# Designing a nanobody against calpastatin

The target is calpastatin, or possibly one domain of it: MTDSTDPHDLNRFVAAQRDAYDQALAELRAGRKRSHWMWYIFPQIEGLGFSALSRRYAITDRAEAEAYLRHPLLGTRLRECAEAVLAIDGRSAREILGAPDDRKLRSCATLFAGVSAPGSVFHRLLDRYFDGQPDPRTACRLGQGPGEASSGG

The starting nanobody, numbered sequentially along its chain: QVQLVESGGGSVQAGGSLRLSCAASGVTVSDSGMGWFRQAPGKQREFVAAILPGSGLTYYADSVKGRFTITRDNAKNTMYLQMDSLKPEDTAVYYCNADALNEGGDDAEYWGQGTQVTVSS

The predicted pose of the binder on its target:
Amino acid sequence: MTDSTDPHDLNRFVAAQRDAYDQALAELRAGRKRSHWMWYIFPQIEGLGFSALSRRYAITDRAEAEAYLRHPLLGTRLRECAEAVLAIDGRSAREILGAPDDRKLRSCATLFAGVSAPGSVFHRLLDRYFDGQPDPRTACRLGQGPGEASSGG
Amino acid sequence: QVQLVESGGGSVQAGGSLRLSCAASGVTVSDSGMGWFRQAPGKQREFVAAILPGSGLTYYADSVKGRFTITRDNAKNTMYLQMDSLKPEDTAVYYCNADALNEGGDDAEYWGQGTQVTVSS
Repeated sequence: MTDSTDPHDLNRFVAAQRDAYDQALAELRAGRKRSHWMWYIFPQIEGLGFSALSRRYAITDRAEAEAYLRHPLLGTRLRECAEAVLAIDGRSAREILGAPDDRKLRSCATLFAGVSAPGSVFHRLLDRYFDGQPDPRTACRLGQGPGEASSGG
Repeated sequence: QVQLVESGGGSVQAGGSLRLSCAASGVTVSDSGMGWFRQAPGKQREFVAAILPGSGLTYYADSVKGRFTITRDNAKNTMYLQMDSLKPEDTAVYYCNADALNEGGDDAEYWGQGTQVTVSS
């Protein structure tokens, strides 16, 4: 249910994560995703997937991404999961997440880097796992914000 | 080989009920993101309902909320859509959908061939 204090319905993520977050974080810290949580742990911008869950957990635009990062629970958790992925030694994104979830990580990192200051954990994910290369579909949908390092790629 | 097979469609008068089934093979329903979509003639396919892997948390389109119920039976590896208080506007081909990990850990989208639901006034 959307209300005036949650205009983006971010509670859909809170609800999805309630029973899954600890498991997701533990799997990331162990270096290998083993269960299905990608859609609501590392969200993507709308338009990249067409399944029921891809559409449910899509981020509509920049305003929603900014609200997600400001959310005291969701923003904290997203940064925590991103740091957990950065802490993994000796594995590629493909080895950690499998396909196509490795590409979903790139899309997620591109989205949230686009609404973060340079040097954010999301920029570091792109640098570490994707040679600094943003997801072009996400960058296009986000509108290539002024001064974003992702455009240099 | 992944297969999703819908059944339970048919014709019913407005106000009636139907239950659709989606029998899955090659994926595990409880470990997959499962959902229903529908497509009326000449219209875009639209979301109907979904159920999350593991927890079983459910979501519905506003047009069906309170009338339709998605469930799963893990022992039969089958997802269901109970459709009550049917309206002519519910007439469509209904498709089951899965977001599933295969044995290699790679995620893929799977779709059934669809089952026709016709609701007469």

All structures and outcomes here are predictions drawn from modeled interfaces, and none is a measurement.

Step 1. G33→P + G35→S + L101→Y is predicted to be very harmful. The binder's CDR1 glycines originally graze the target, G33 at W39 and L53 and G35 at A52, while L101 in CDR3 rests on target H36. The variant has no reliable pose. All three replacements add bulk, so crowding is plausible, but none can be singled out.

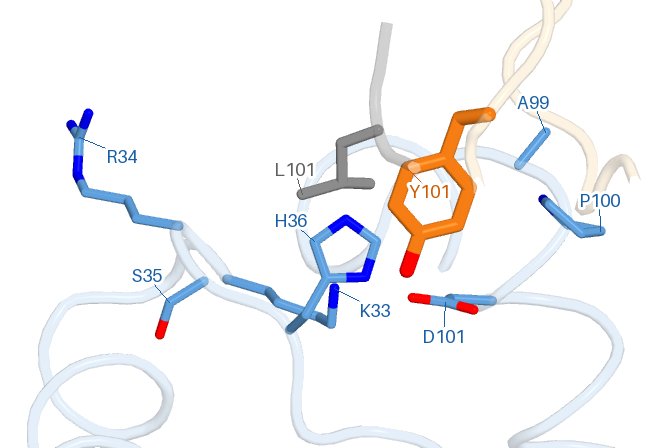
L101→Y near target H36, overlaid on the earlier pose, with the old side chain gray, the new one orange and target residues blue. These views use one predicted model apiece and draw its polar contacts as dashes; the text goes by what most predictions agree on, which may be fewer bonds.

Step 2. G33→Y alone underperforms badly in silico, again with no dependable pose. Glycine has no side chain, yet here it already brushes target W39 and L53. There is probably too little room for a tyrosine ring.

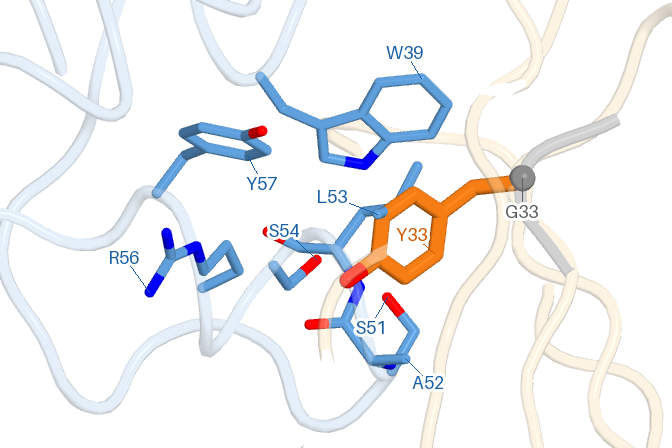
G33→Y overlaid on the earlier pose, near target W39 and L53.

Step 3. A100→V leaves predicted affinity about the same. This CDR3 alanine only skims target H36, and valine makes no consistent contact. The side chain seems to matter little to the interface, and the starting design stays.

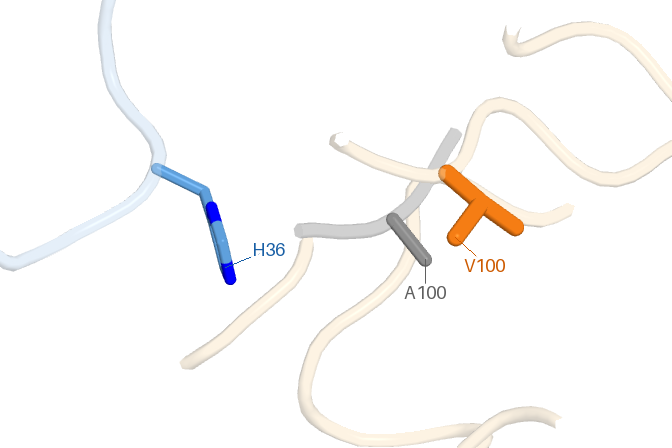
A100→V beside target H36.

Step 4. With P53→T + D99→R + G105→A, predicted affinity is far lower. In the starting design, binder P53 lies against target H36 and W39, and G105 grazes target A99. Binder D99 hydrogen-bonds to target W39 and S51. Replacing its short, acidic side chain with a long, positive one could break those bonds, though the other substitutions may contribute and the new pose is uncertain.

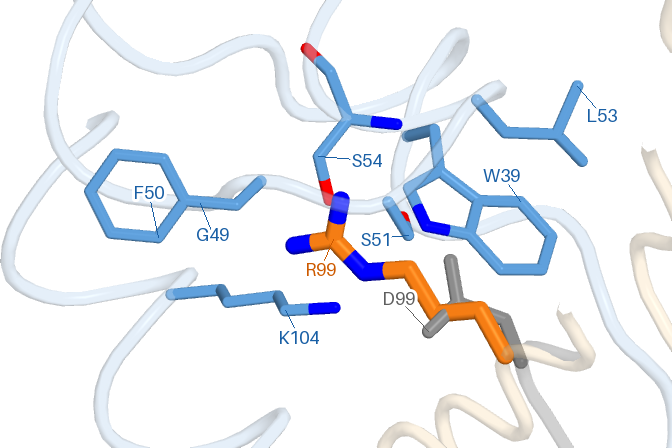
D99→R overlaid on the earlier pose, near target W39 and S51.

Step 5. D99→S + D106→S is predicted to be harmful, and the model finds no convincing pose. Serine can form hydrogen bonds, but it may be too short to reach target W39 and S51 as binder D99 does. Binder D106 has only a light contact with target A99 at this stage, which makes position 99 the likelier cause, without proving it.

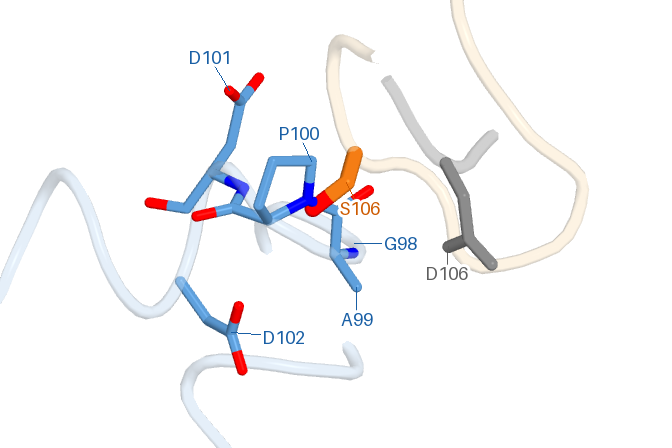
D106→S overlaid on the earlier pose, near target A99 and P100.

Step 6. Y59→F + D99→H underperforms by a wide margin in silico. Binder Y59, in CDR2, starts out against target R56, and the variant's pose is too uncertain to show what replaces that contact. Every variant so far that removes binder D99 has lost ground, suggesting that its carboxylate is hard to replace, although it has always changed alongside something else.

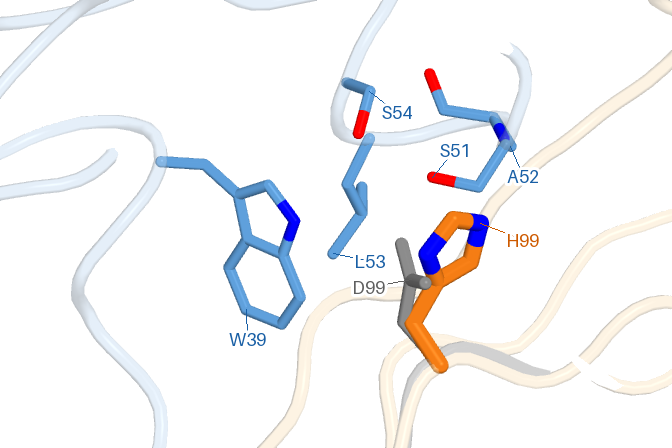
D99→H overlaid on the earlier pose, near target W39 and S51.

Step 7. D31→G + G105→R is predicted to be harmless, but no improvement. Binder position 31 skims target H36 before and after, and the new arginine only brushes target A99 and P100. The backbone of binder D99 gains a hydrogen bond to target H36. Both substituted sites appear peripheral, and the starting design remains the best design so far.

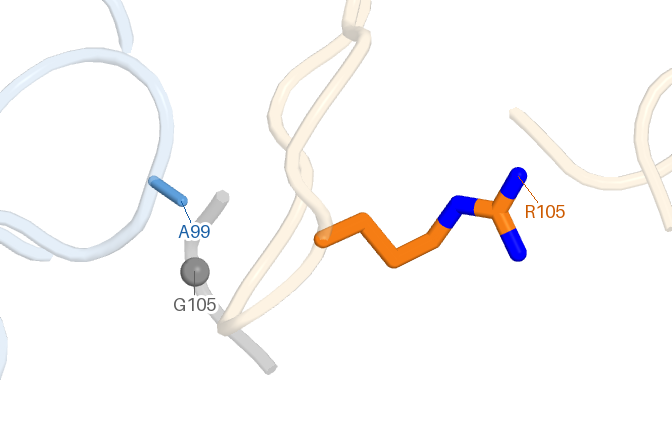
G105→R near target A99, with the old binder overlaid on the new pose.

Step 8. Y59→F by itself is predicted to be helpful. The ring keeps its contact with target R56 and now also meets L53 on the same helix. Losing the hydroxyl probably lets it sit more comfortably against that nonpolar leucine. Elsewhere, binder D99 gains a backbone hydrogen bond to target H36, and binder D107 forms a salt bridge with target K33. This becomes the best design so far, and it points to D99→H as the problem in step 6.

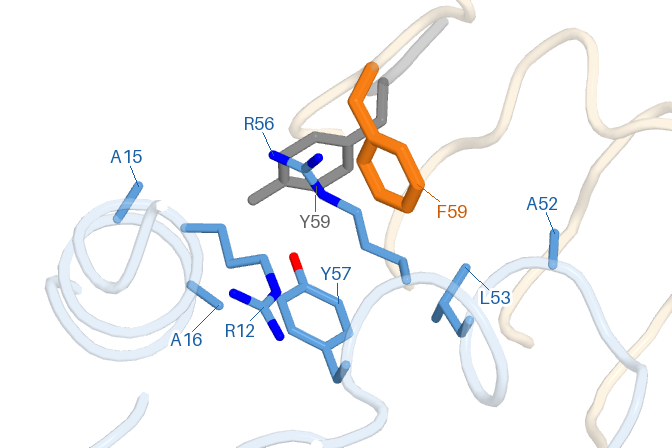
Y59→F next to target L53 and R56.

Step 9. A100→T makes no real difference to predicted affinity. Like valine, threonine loses the faint contact with target H36. Binder L52 picks up target Y40, while the new bonds from step 8 disappear, along with binder D106's packing on target A99. That these losses cost so little suggests the ring's fit mattered more in step 8. The substitution is not kept.

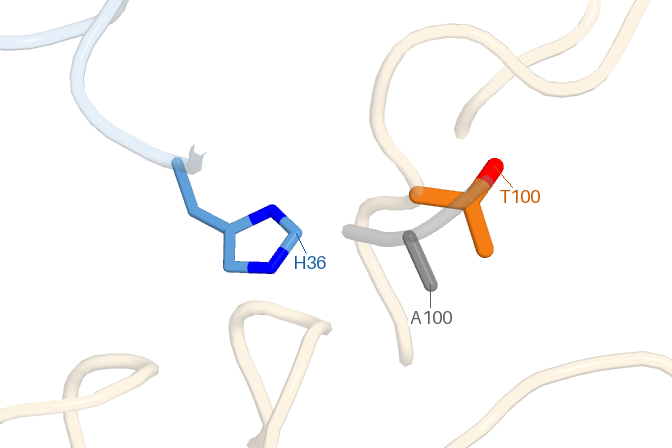
A100→T beside target H36.

Step 10. Predicted affinity is much lower for G35→Y + L52→F + N97→I, which yields no trustworthy pose. Beforehand, binder G35 sits just against target A52, and binder L52 nestles among target A16, L53 and Y57. Binder N97 touches target S51 and hydrogen-bonds to the backbone of A52. The new rings may overfill this region, and isoleucine's side chain cannot make asparagine's bond, but these effects cannot be separated.

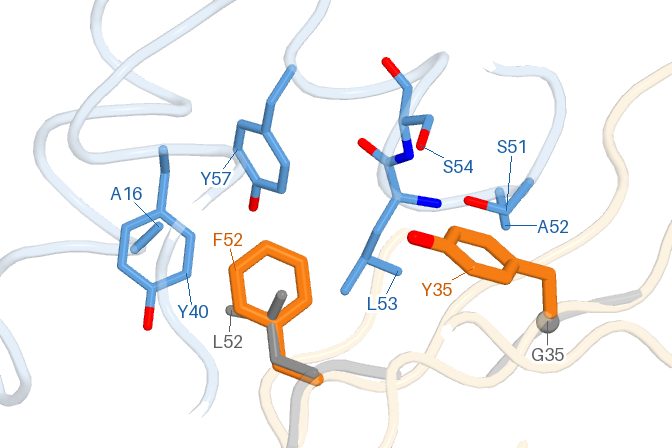
L52→F + G35→Y overlaid on the earlier pose, near target A16, A52, L53 and Y57.

Step 11. L52→I + A100→T + D107→T strongly outperforms the best design so far in silico, and all three are carried forward. Binder I52 keeps leucine's contacts with target A16, L53 and Y57, and T100 barely reaches target H36. Binder D107 had a salt bridge to target K33, but also lay close to the negative target D101. Threonine gives up the bridge and the packing on target P100, keeps the contact with H36 and the backbone bond to A99, and removes the clash of charges. Binder D99 adds a hydrogen bond to target H36, while framework F37 leaves target S51. Relieved repulsion is a reasonable explanation, as is a better fit for isoleucine. A100→T was neutral alone, so it is the least likely source.

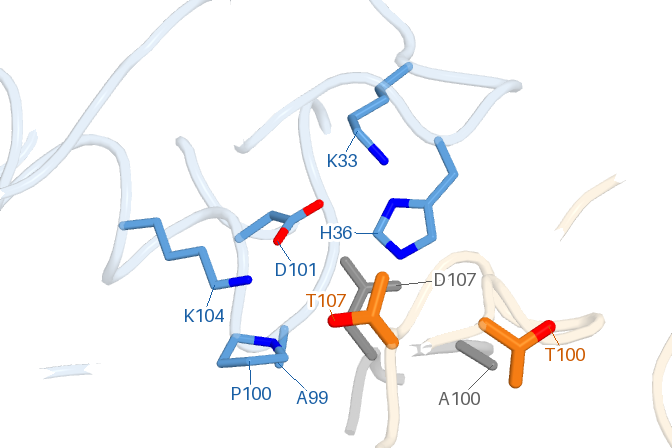
D107→T + A100→T, with target K33, H36, A99 and D101.

Step 12. I51→M + F59→K is predicted to be severely harmful and is dropped. Binder position 51 only grazes target L53 with either side chain. At position 59, lysine loses the ring's packing on target L53 and puts a positive charge beside target R56. That probably accounts for much of the loss, although methionine could also disturb the nanobody's own packing.

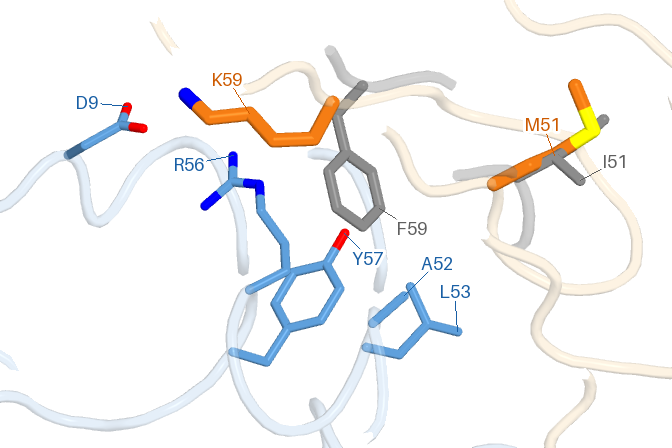
F59→K + I51→M near target L53 and R56.

Step 13. D106→A lowers predicted affinity sharply, so it is not kept. In the best design so far, binder D106 forms a salt bridge with target R94, hydrogen-bonds to the backbone of target A99 and packs against that residue. Alanine keeps only the packing, and binder L101 loses touch with target R34. A methyl group apparently offers too little in exchange for the polar contacts.

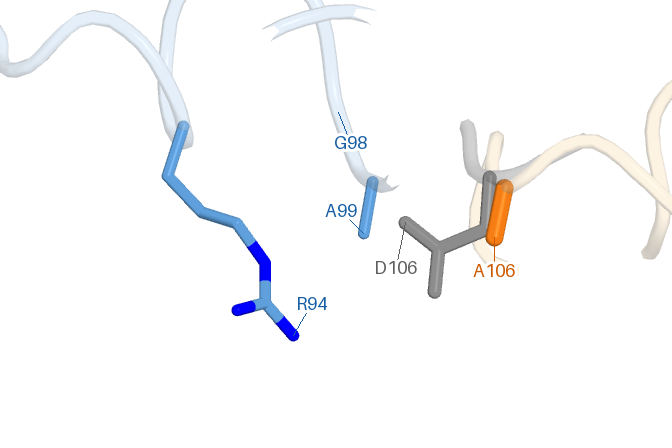
D106→A near target R94 and A99.

Step 14. I52→P + F59→Y + T107→S falls far behind in silico. Binder P52 keeps target L53 but loses A16 and Y57, and Y59 lets go of target L53, reversing the change seen in step 8. Binder S107 keeps the backbone bond to target A99 and gains a hydrogen bond to D101, but no longer packs on H36. Binder P53 and L101 also lose packing, while F37 and N97 gain some. Each substitution gives up nonpolar contact, which the gains seem unable to repay, and none is kept.

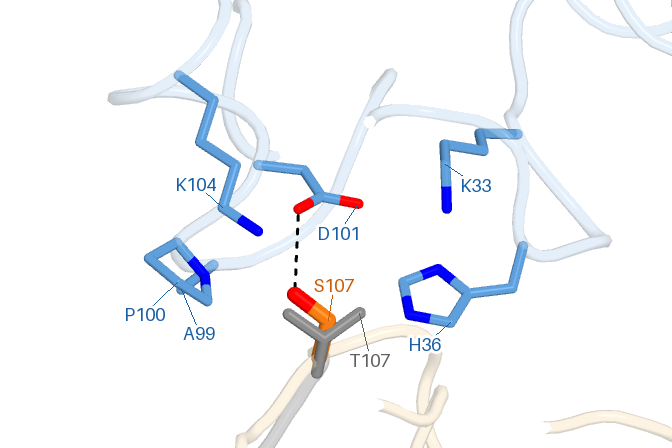
T107→S near target H36, A99 and D101.

Step 15. With T58→P + D106→I, predicted affinity is higher, and both are kept. Binder position 58 makes no steady target contact before or after. Like alanine in step 13, I106 loses the salt bridge to target R94 and the bond to A99, and binder L101 again leaves target R34. This time, however, binder G105 gains a backbone hydrogen bond to target A99, and T107 packs on target P100. The larger isoleucine may seat CDR3 better against this loop, or proline may stiffen CDR2. Either way, the salt bridge is not essential in the model.

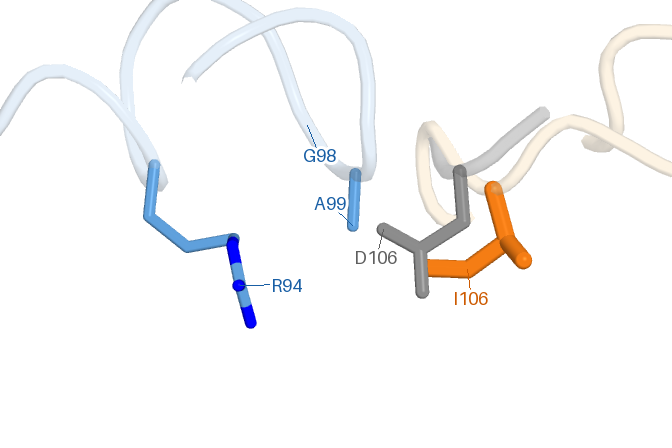
D106→I near target R94 and A99.

The best design overall comes from step 15 and carries L52→I + T58→P + Y59→F + A100→T + D106→I + D107→T. It has a confidently modeled interface and far higher predicted affinity than the start.

Its sequence is: QVQLVESGGGSVQAGGSLRLSCAASGVTVSDSGMGWFRQAPGKQREFVAAIIPGSGLPFYADSVKGRFTITRDNAKNTMYLQMDSLKPEDTAVYYCNADTLNEGGITAEYWGQGTQVTVSS

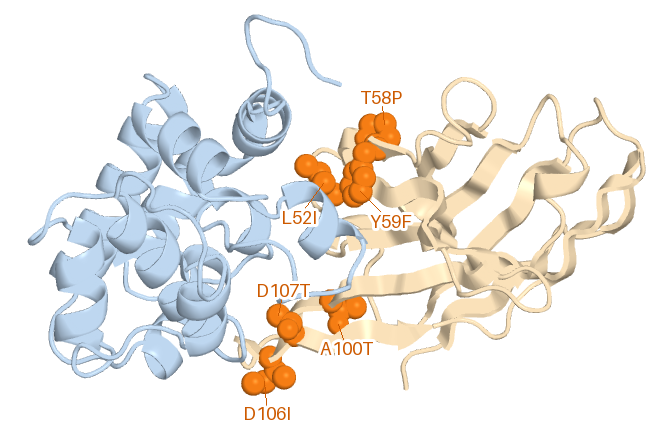
The whole final complex, with the target pale blue, the binder pale orange and side chains that differ from the start as orange spheres.

For this target, the predictions favor nonpolar CDR2 side chains against the helices: isoleucine at binder 52 for target A16, L53 and Y57, and phenylalanine at binder 59 for target A52, L53 and R56. Framework F37 and F47 also rest on target A52. Around target H36 and W39, they favor keeping binder P53, L101 and especially D99, which hydrogen-bonds to target H36 and S51. Along the target's A99–P100 loop, the best design uses backbone hydrogen bonds and uncharged side chains, with isoleucine at binder 106 and threonine at 107.

The predictions argue against bulk at binder G33 and probably G35, and against alanine at 106. With less certainty, they also disfavor proline at binder 52, a positive charge beside target R56 and a negative one beside target D101. Binder positions 31, 100 and 105 tolerate some change, with no clear predicted gain.